Target, the co-chaperonin GroES from Bdellovibrionales (the sequence may be one domain of it): MTPLADRLVIRIVQAEKVTPGGIIIPDSVSTVAGHLKGEVLAVGSGAKNKKGQIRPLDVKLGDFVLFAEYAGTKVEFNSEELQIVNESDVMGIVQK
Starting antibody, heavy-chain and light-chain variable domains: VH: QVQLVESGPGRVKPSQTLSLTCTVSGDPVSSPRTVWNWIRQPAGKELEWIGRIYDSGVTFYNPSLKSRVTISVDRSKNEFSLTLNSVTAADTAVYFCGRSRIGHPVQYWGQGTLVTVSS VL: AIQMTQSPSTLSASVGDRVTITCRASQDISNALAWYQQKPGKAPKLLIYDASNLQSGVPTRFSGSGSGTEFTLTISSLQPDDFASYYCQQLKDGSTFGRGTKVEIK

This is the structural model for those sequences.
């Protein structure tokens, strides 16, 4: 599956209770949005700018990313549930 | 298939601790990409999410309950549990345990157990 | 916290009717919304996830629509098994349920 424009295909790995920069949010903070760590399985070619030029994604195939738990669209491919998200829904690239 | 059964006391005195256990069968409580939930419903009222624990051990709790709630897993018994401290009559409800796939709402529910908080 | 306003609170309908139930979120929740059915004395049953995706095993007469702040559950032709209470749930930030809609026989 090849996503269009600035979209990514992601395999969910696990939930995270940290910011994209790895800082643990203290329990005293009243709300922590759920986040998932995922493996990027495919990337789109990039969005077009005003001049028609393609702006490639910063996220690369094989990166691990942090994104909002319920963002994007769930799809089934080869008997596996994957997510398609826009790069704008990715909060950061994390180490493996 | 996956089955969930709540167990615990039907009655708890005010200011005491409510402890419930959800026994899981048909799947390990340690299953990958799985989320274990507690939800409650006071009589005639809406459902209230209490919290969830992921297969990774990460927990999220309803902010209105966070100071009083602990959810934990016992892999040896294939169970997960709820502890709610300092209960009042407002904690009287039917308590459900639930299983979801990560990124999904709860798909599998227990039958529910009524907990009454009274003297 | 994100509040969910569900309407109507009670709905009287006949078998075969088209039934529409709405939920409004106090802030943008994108598509992070689920719909449940609950019968008295029973646990809820998931119908719809991600606002419009039908859960496996749920009859196709159930459909969901909406995004952002306004969402609709539709039952295209009400069946006897559909007389129940229905709840929406936002999943954007923690979780909040609507107060429910009871669908009763007219």
């Amino acid at each position: 599956m090849t996503p269009l424009a600035d979209r990514l295909v992601i395999r969910i790995v696990q939930a995270e209770k940290v910011t994209p920069g790895g800082i643990i949010i203290p329990d005293s903070v009243s709300t922590v949005a759920g986040h998932l760590k995922g493996e990027v399985l495919a990337v789109g070619s990039g969005a077009k700018n005003k001049k028609g030029q393609i702006r490639p994604l910063d996220v690369k195939l094989g990166d691990f990313v942090l994104f909002a738990e319920y963002a994007g669209t769930k799809v089934e491919f080869n008997s596996e549930e994957l997510q398609i998200v826009n790069e704008s829904d990715v909060m950061g690239i994390v180490q493996k | 298939q996956v089955q969930l059964v709540e167990s615990g006391p039907g009655r708890v005195k005010p200011s005491q601790t409510l402890s419930l256990t959800c026994t899981v069968s048909g799947d390990p409580v340690s299953s990958p990409r799985t989320v274990w939930n507690w939800i409650r419903q006071p009589a005639g009222k809406e459902l209230e999410w209490i919290g969830r624990i992921y297969d990774s051990g990460v927990t999220f709790y309803n902010p209105s309950l966070k100071s009083r709630v602990t959810i934990s897993v016992d892999r040896s018994k294939n169970e997960f549990s709820l502890t709610l401290n300092s209960v009042t009559a407002a904690d009287t409800a039917v308590y459900f345990c639930g299983r979801s796939r990560i990124g999904h709402p709860v798909q599998y529910w227990g039958q529910g157990t009524l907990v009454t908080v009274s003297s | 916290a994100i509040q969910m306003t569900q309407s109507p609170s009670t709905l009287s309908a006949s078998v075969g009717d088209r039934v529409t139930i709405t939920c409004r979120a106090s802030q943008d929740i994108s598509n992070a919304l689920a719909w449940y059915q609950q019968k008295p004395g029973k646990a809820p049953k998931l119908l719809i996830y991600d606002a419009s995706n039908l859960q496996s095993g749920v009859p196709t007469r159930f459909s969901g629509s909406g995004s952002g702040t306004e969402f609709t559950l539709t039952i295209s032709s009400l069946q006897p098994d559909d007389f129940a209470s229905y709840y929406c749930q936002q999943l954007k930030d923690g979780s909040t349920f609507g107060r429910g809609t009871k669908v009763e026989i007219k």

Every structure and every outcome here is computed, a model's judgment of how well the two surfaces fit, and none of it is measured. Residues are numbered sequentially along each chain, and the incumbent is the best design so far.

Q: Two neighbors in CDR-H2 change together: heavy-chain R52→N and heavy-chain Y54→Q. What happens to predicted binding when both become shorter, uncharged amides?

A: The variant is predicted to be strongly damaging, and the starting design stays the incumbent. There, heavy-chain R52 forms a salt bridge with target E69, while heavy-chain Y54 lies against target A15 and E69 and hydrogen-bonds to E69. With both mutations, the model no longer settles on a reliable pose. A likely reason is that neither amide can supply the positive charge that E69 attracts, though the pair cannot be separated.

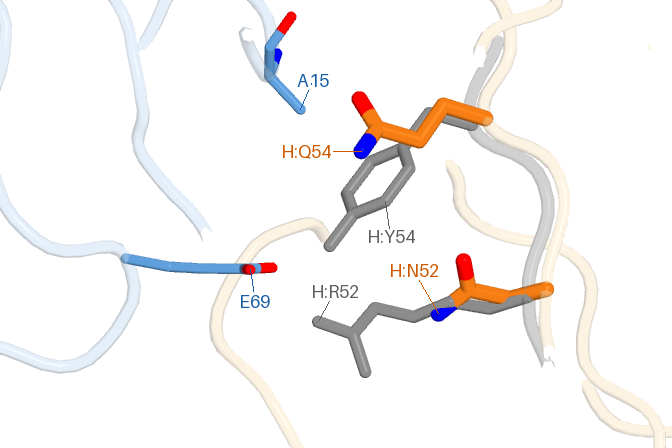
Heavy-chain R52→N and Y54→Q modelled onto the earlier pose, near target A15 and E69, with old side chains gray, new ones orange and the target's residues blue. Each close-up shows one of several predicted models, with close polar atoms joined by dashes; the description keeps to bonds found in a majority of the models.

Q: Next, heavy-chain G103→N gives a side chain to a bare position in CDR-H3, and light-chain N53→T alters CDR-L2. Does the interface use either one?

A: This variant is favored by the calculation and becomes the incumbent. The backbone of heavy-chain G103 already hydrogen-bonds to target K74. N103 keeps that bond, adds a backbone bond to Y70, and uses its new side chain to bond to Y70's backbone and rest against its ring. Light-chain position 53 has no steady target contact before or after. The gain therefore plausibly comes from the polar asparagine at 103, although no variant tests it alone.

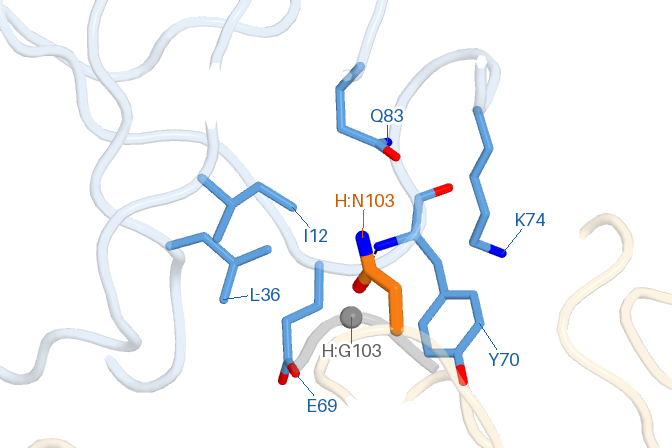
Heavy-chain G103→N beside target I12, L36, E69, Y70, K74 and Q83.

Q: Three mutations arrive at once: heavy-chain Y54→F and Y61→L in CDR-H2, and light-chain D93→E in CDR-L3. The first removes only a hydroxyl. Is that hydroxyl needed?

A: Apparently not in this company: the variant is predicted to bind more tightly, and all three mutations are carried forward. Heavy-chain F54 keeps its contact with target A15 but gives up the contact and hydrogen bond to E69. Heavy-chain L61 gains a faint touch on T31 and V32, and light-chain E93 a faint one on V32. Heavy-chain R52 still pairs with E69 and now also bonds to V32's backbone. Perhaps an aromatic ring against A15 matters more than the lost hydroxyl, but the credit is shared.

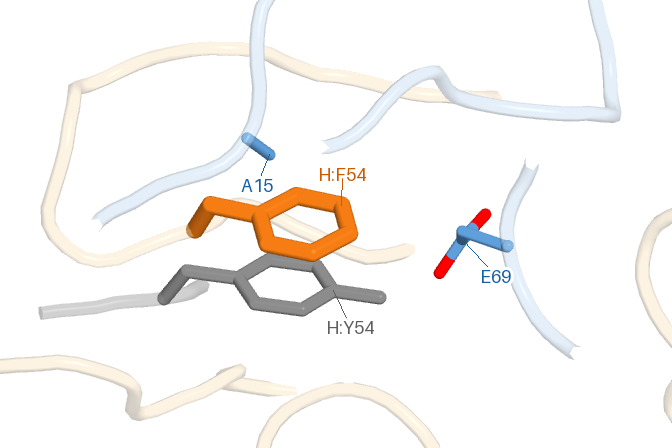
Heavy-chain Y54→F near target A15 and E69.

Q: What if the heavy chain becomes greasier at three places, with S56→M and L61→V in CDR-H2 and P105→I in CDR-H3?

A: Predicted affinity is far lower, so the incumbent stands. Its heavy-chain S56 hydrogen-bonds to the backbone of target A15, whereas L61 and P105 make only marginal contacts, with T31 and V32 and with Y70 respectively. The variant yields no pose the model trusts. Methionine is larger than serine and cannot replace its hydroxyl bond, which may contribute, but any of the three mutations could be at fault.

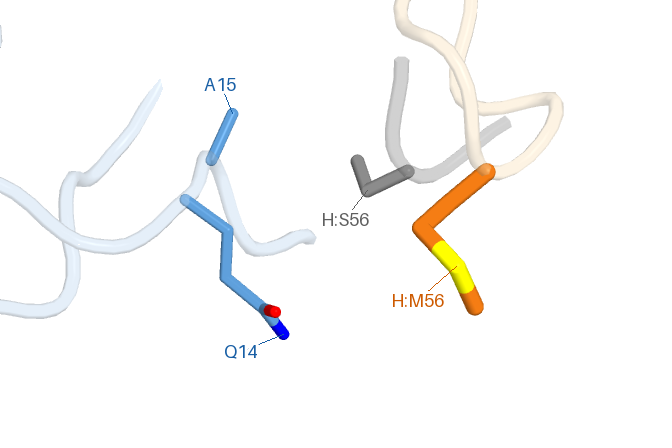
Heavy-chain S56→M modelled onto the earlier pose, near target Q14 and A15.

Q: Can lysine stand in for arginine? Heavy-chain R52→K keeps the positive charge, and it comes with heavy-chain L61→F and light-chain G94→D in CDR-L3.

A: The calculation strongly disfavors this variant, and the incumbent is kept. Heavy-chain K52 still pairs with target E69 but loses the bond to V32's backbone. F61 makes no steady contact, and light-chain D94 gives up a backbone pairing with V32 for a glancing touch. Elsewhere, heavy-chain R33, F60 and H104 lose contacts with I12, V32 and K74. Lysine has fewer hydrogen-bonding groups than arginine, so it may hold this site less fully; the shared result leaves that open.

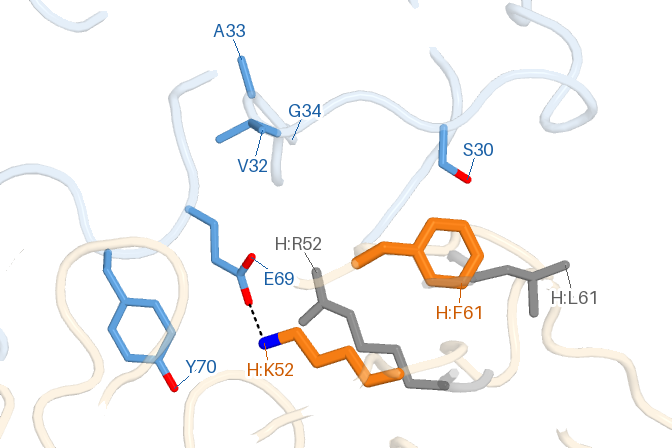
Heavy-chain R52→K and L61→F, with target S30, V32, A33, G34, E69 and Y70.

Q: Now the polar contacts are altered: heavy-chain R101→N and H104→Q in CDR-H3, with light-chain D50→E in CDR-L2. Will near relatives do?

A: Together, no: the predicted effect is strongly negative, and the incumbent remains. In it, heavy-chain R101 forms a salt bridge with target E81, H104 contacts K74 and E81 and bonds to E81, and light-chain D50 pairs with K74. None of these contacts can be read reliably in the variant. Glutamate keeps D50's charge but is longer, while glutamine lacks histidine's aromatic ring, so a poorer fit is plausible. The culprit is not isolated.

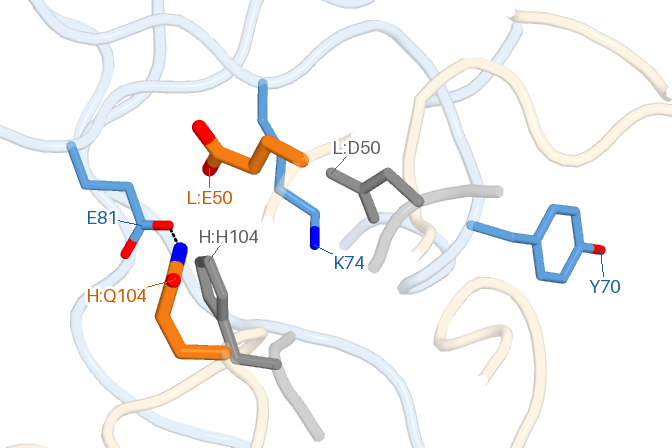
Heavy-chain H104→Q and light-chain D50→E near target Y70, K74 and E81.

Q: Consider two spots with little side-chain contact: heavy-chain P105→S in CDR-H3 and light-chain G94→R in CDR-L3. Are they free to vary?

A: Not as a pair; the variant is predicted to bind much more weakly and is set aside. Heavy-chain P105 only grazes target Y70, and light-chain G94 pairs backbone to backbone with V32. After the mutations, the predicted arrangement becomes unreliable. A long, charged arginine where glycine had no side chain may crowd the loop, and losing proline's stiffness may also matter.

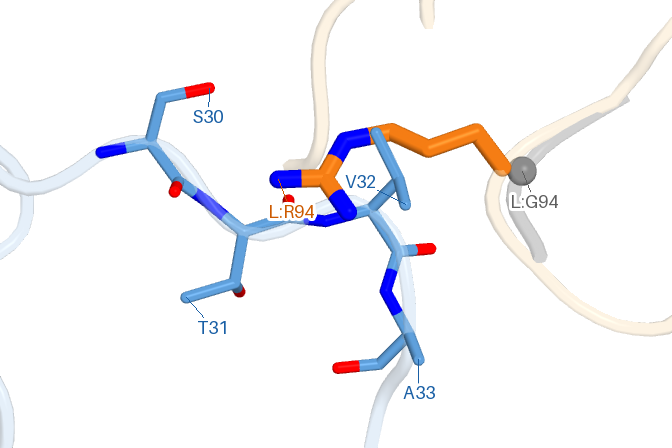
Light-chain G94→R modelled onto the earlier pose, near target S30, T31, V32 and A33.

Q: Heavy-chain R33→L in CDR-H1 trades charge for grease, and light-chain G94→D returns with it. Where does this pair land?

A: The variant is tolerated, with predicted affinity about level, so the incumbent stays. Heavy-chain L33 keeps contact with target I12 and adds V13, which suits a nonpolar side chain. Heavy-chain I102 and N103 also gain nonpolar contacts. Against that, heavy-chain R52 and S56 lose their bonds to the backbones of V32 and A15, and light-chain D94 loses its pairing with V32. Gains and losses seem to offset each other.

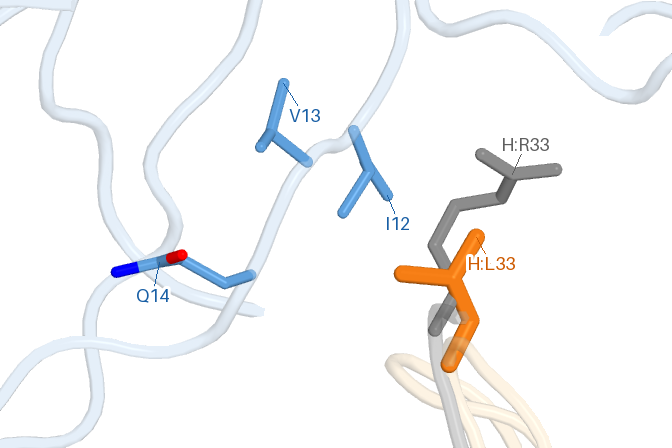
Heavy-chain R33→L near target I12, V13 and Q14.

Q: Heavy-chain N103→G undoes an earlier mutation, while heavy-chain F60→L trims an aromatic ring in CDR-H2. What does the model make of them?

A: Predicted affinity is essentially unchanged, and the incumbent is retained. Heavy-chain G103 loses its contacts with target Y70 but keeps the backbone bond to K74 and gains one to E69. L60 merely brushes T31, V32, A33 and G34, where F60 sat firmly. New contacts from heavy-chain F54, S56 and V58 to E69, Q14 and A15 may compensate. So asparagine's benefit at 103 is not clear-cut.

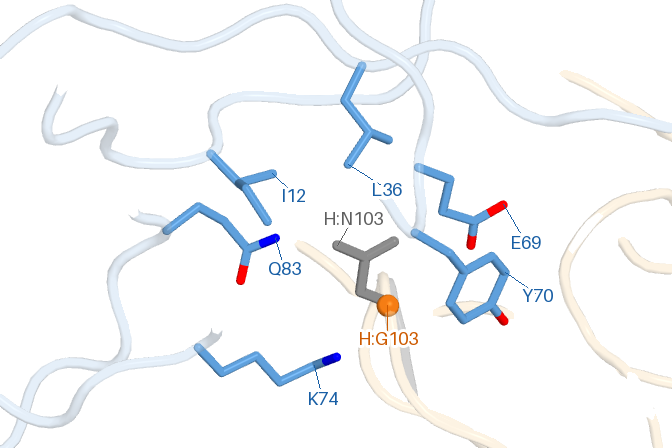
Heavy-chain N103→G beside target I12, L36, E69, Y70, K74 and Q83.

Q: Heavy-chain R52→K is back, this time with heavy-chain F54→L. Charge is kept at one position and greasiness at the other. Is that enough?

A: No; the variant is predicted to be severely damaging, and the incumbent survives. Heavy-chain K52 keeps its salt bridge with target E69 but again lacks the bond to V32's backbone, and L54 still touches A15. Yet the whole pose shifts, and heavy-chain F60 and P63 lose V32. Leucine is nonpolar but has no flat ring, so it may not seat the loop as phenylalanine does. Lysine could equally be responsible.

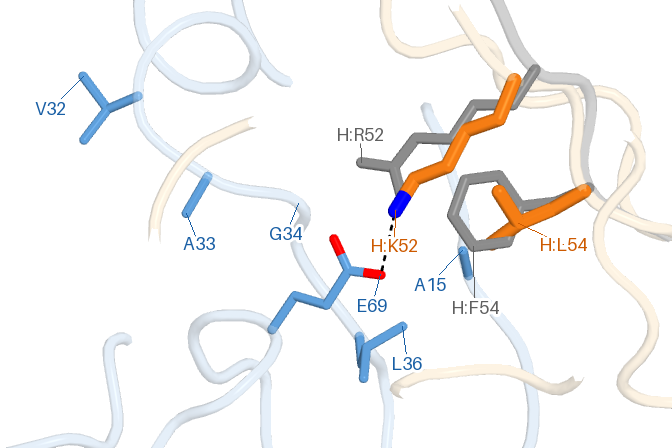
Heavy-chain R52→K and F54→L, with target A15, V32, A33, G34, L36 and E69.

Q: Heavy-chain L61→Y restores the starting residue in CDR-H2, and heavy-chain R101→K swaps one positive side chain for another in CDR-H3. Which way does the balance tip?

A: The variant is predicted to be advantageous and becomes the incumbent, carrying both mutations. The contacts do not explain why. Heavy-chain K101 loses the salt bridge with target E81, and Y61 only skims V32. The one listed gain is heavy-chain S56 touching Q14. At least in this combination, the R101 salt bridge appears dispensable.

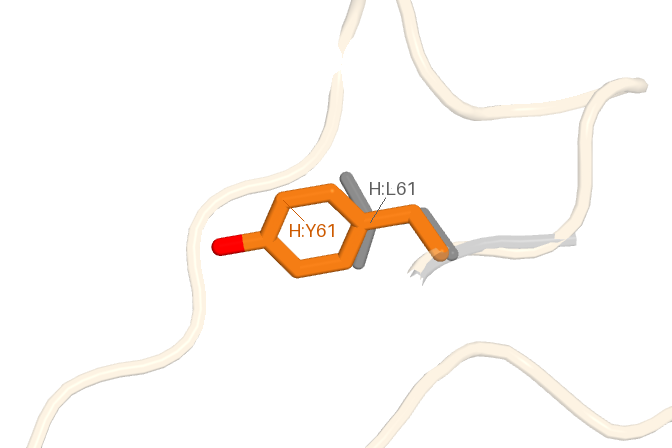
Heavy-chain L61→Y, with no target residue close enough to be drawn.

Q: Would a larger ring fill more space? Heavy-chain F60→W tests that in CDR-H2, alongside light-chain G94→K in CDR-L3.

A: The calculation strongly disfavors this variant, so the incumbent holds. Heavy-chain F60 rests on target T31, V32, A33 and G34; W60 just grazes A33 and E69. Light-chain K94 finds no steady partner. Heavy-chain R52 and P63 lose V32, and H104 loses K74. Tryptophan may simply be too bulky for the place phenylalanine occupies, though lysine's share is unknown.

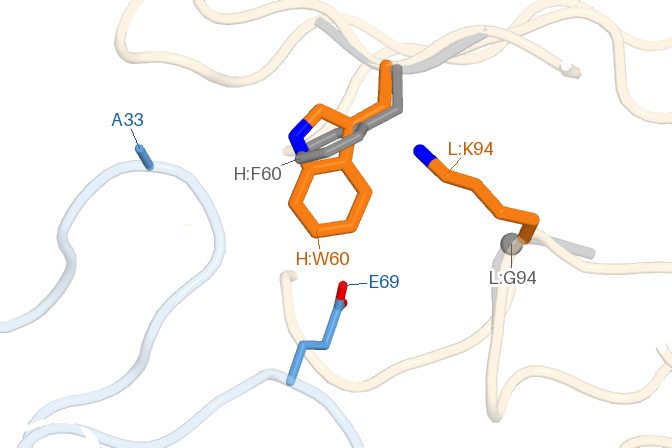
Heavy-chain F60→W and light-chain G94→K near target A33 and E69, with the old binder laid onto the new pose.

Q: Light-chain G94→L puts a nonpolar side chain in CDR-L3, and heavy-chain T59→E adds a negative charge in CDR-H2. Does the pair register?

A: Hardly: predicted affinity stays about the same, and the incumbent is kept. Light-chain L94 lies against target V32 and pairs with its backbone, and light-chain E93 also gains V32. Meanwhile heavy-chain R52 and P63 lose that same residue. Heavy-chain position 59 has no steady contact either way. Leucine suits a valine neighbor, but the gain appears to be traded away.

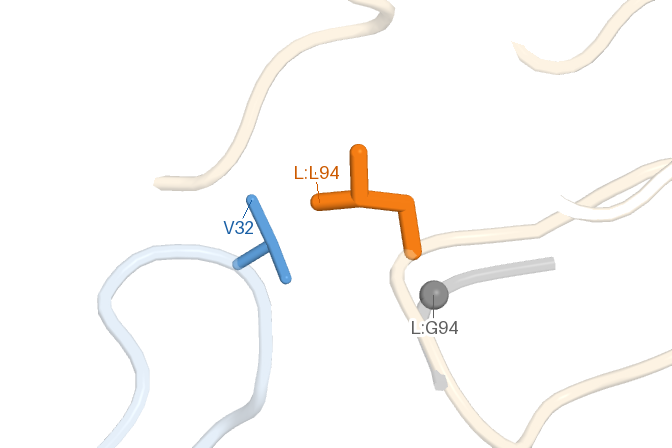
Light-chain G94→L near target V32.

Q: Heavy-chain F60→L is tried again, now with heavy-chain P105→A in CDR-H3. Does the new partner change the answer?

A: It does. This variant is predicted to be highly damaging, and the incumbent remains. Heavy-chain F60's broad contact with target T31 to G34 and P105's light touch on Y70 both vanish into an unreliable prediction. Since F60→L is tolerated in other company, losing proline's rigidity is a reasonable suspect, not a proven one.

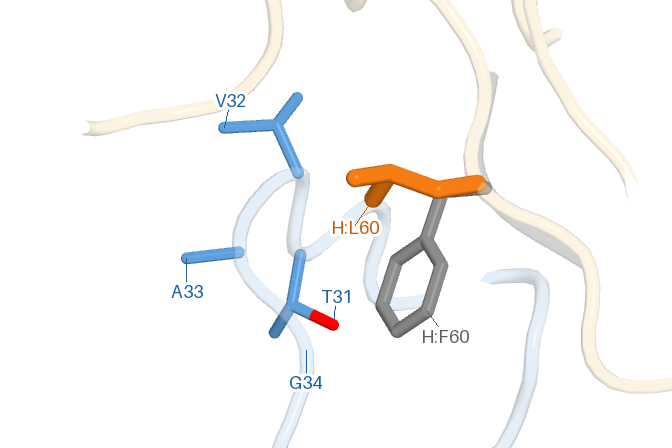
Heavy-chain F60→L modelled onto the earlier pose, near target T31, V32, A33 and G34.

Q: Three larger side chains come together: heavy-chain V58→W in CDR-H2, heavy-chain N103→H in CDR-H3 and light-chain L91→Y in CDR-L3. Is there room?

A: Predicted affinity drops sharply, and the incumbent is unchanged. Its heavy-chain V58 sits against target A15, E16 and K17, while heavy-chain N103 and light-chain L91 both contact Y70. The variant gives no dependable pose. Added bulk at these close contacts is a plausible cause, but the mutations cannot be told apart.

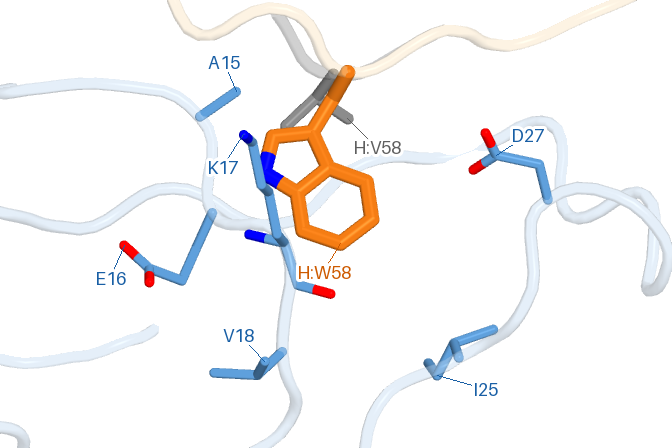
Heavy-chain V58→W modelled onto the earlier pose, near target A15, E16, K17, V18, I25 and D27.

Q: What of three modest changes: heavy-chain G57→S and F60→L in CDR-H2, with light-chain D50→E in CDR-L2?

A: Modest on paper, they are strongly disfavored by the calculation, and the incumbent stays. Heavy-chain G57 has no steady target contact, F60 covers target T31 to G34, and light-chain D50 pairs with K74. The model cannot place the variant with confidence. Glutamate's extra length may disturb the pairing with K74, while serine may restrict a flexible glycine; neither is isolated.

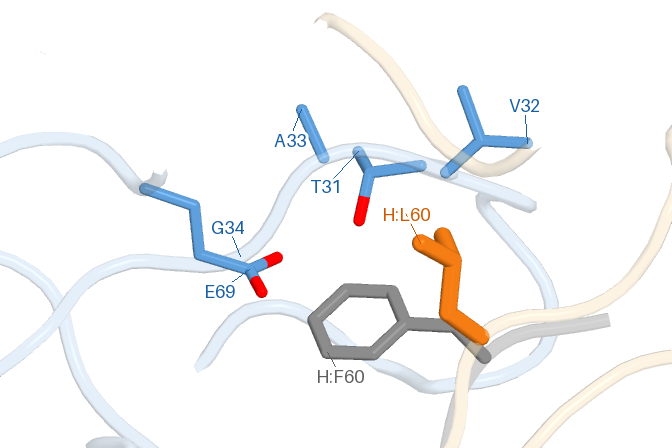
Heavy-chain F60→L modelled onto the earlier pose, near target T31, V32, A33, G34 and E69.

Q: Heavy-chain N103→L replaces a polar side chain with a nonpolar one in CDR-H3, and heavy-chain S56→T adds a methyl group in CDR-H2. Can greasy contact pay for lost polarity?

A: Not here: the variant is predicted to bind far more weakly, and the incumbent is kept. Heavy-chain L103 reaches target I12, L36, E69 and Y70 and retains the backbone bond to K74, but loses both hydrogen bonds to Y70. T56 still touches Q14 without bonding to A15's backbone. More nonpolar contact apparently does not repay the lost polar bonds, though the two mutations share the blame.

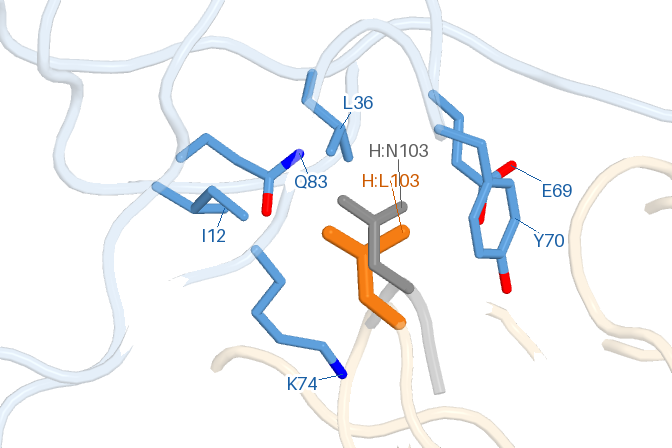
Heavy-chain N103→L beside target I12, L36, E69, Y70, K74 and Q83.

The last incumbent is the best design overall, predicted to bind far more tightly than the start. It carries heavy-chain Y54→F, R101→K and G103→N, and light-chain N53→T and D93→E: VH: QVQLVESGPGRVKPSQTLSLTCTVSGDPVSSPRTVWNWIRQPAGKELEWIGRIFDSGVTFYNPSLKSRVTISVDRSKNEFSLTLNSVTAADTAVYFCGRSKINHPVQYWGQGTLVTVSS VL: AIQMTQSPSTLSASVGDRVTITCRASQDISNALAWYQQKPGKAPKLLIYDASTLQSGVPTRFSGSGSGTEFTLTISSLQPDDFASYYCQQLKEGSTFGRGTKVEIK

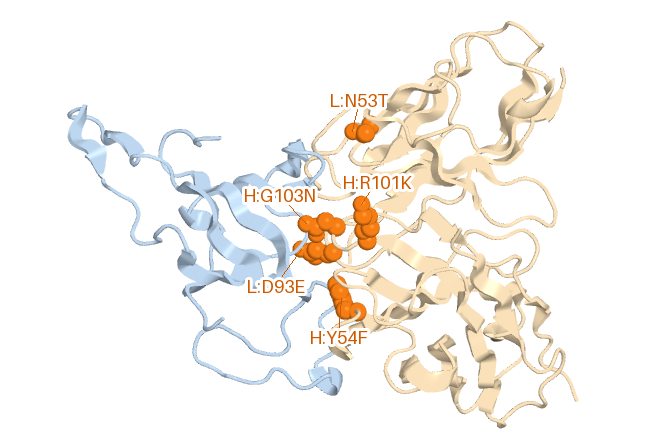
The whole final complex, with the target pale blue, the binder pale orange and the side chains that differ from the start shown as orange spheres.

What does this target want from a binder? The predictions favor a CDR-H2 with arginine at heavy-chain 52, facing E69 and V32; lysine appears in two failures despite keeping the charge. They favor an aromatic ring at 54 against A15, with phenylalanine in the best design, and small serine at 56, bonding to A15's backbone. Valine at 58 fits beside K17. Phenylalanine at 60 covers T31 to G34; leucine is tolerated once but fails in two other combinations, and tryptophan fails in its only trial.

In CDR-H3, the predictions favor isoleucine at 102 near I12 and L36, asparagine at 103 for Y70 and K74, and histidine at 104 for K74 and E81. Glycine at 103 can be tolerated, while histidine and leucine there appear only in failures. Proline at 105 is worth keeping, since isoleucine, serine and alanine all occur in failed variants. The salt bridge from 101 to E81 looks expendable.

On the light chain, aspartate at 50 suits K74, and both variants with glutamate fail. Leucine at 91 suits Y70. Position 94 accepts leucine once and gives mixed results with aspartate, but arginine and lysine there accompany failures. Because most mutations travel in company, these are leanings to test singly, not rules.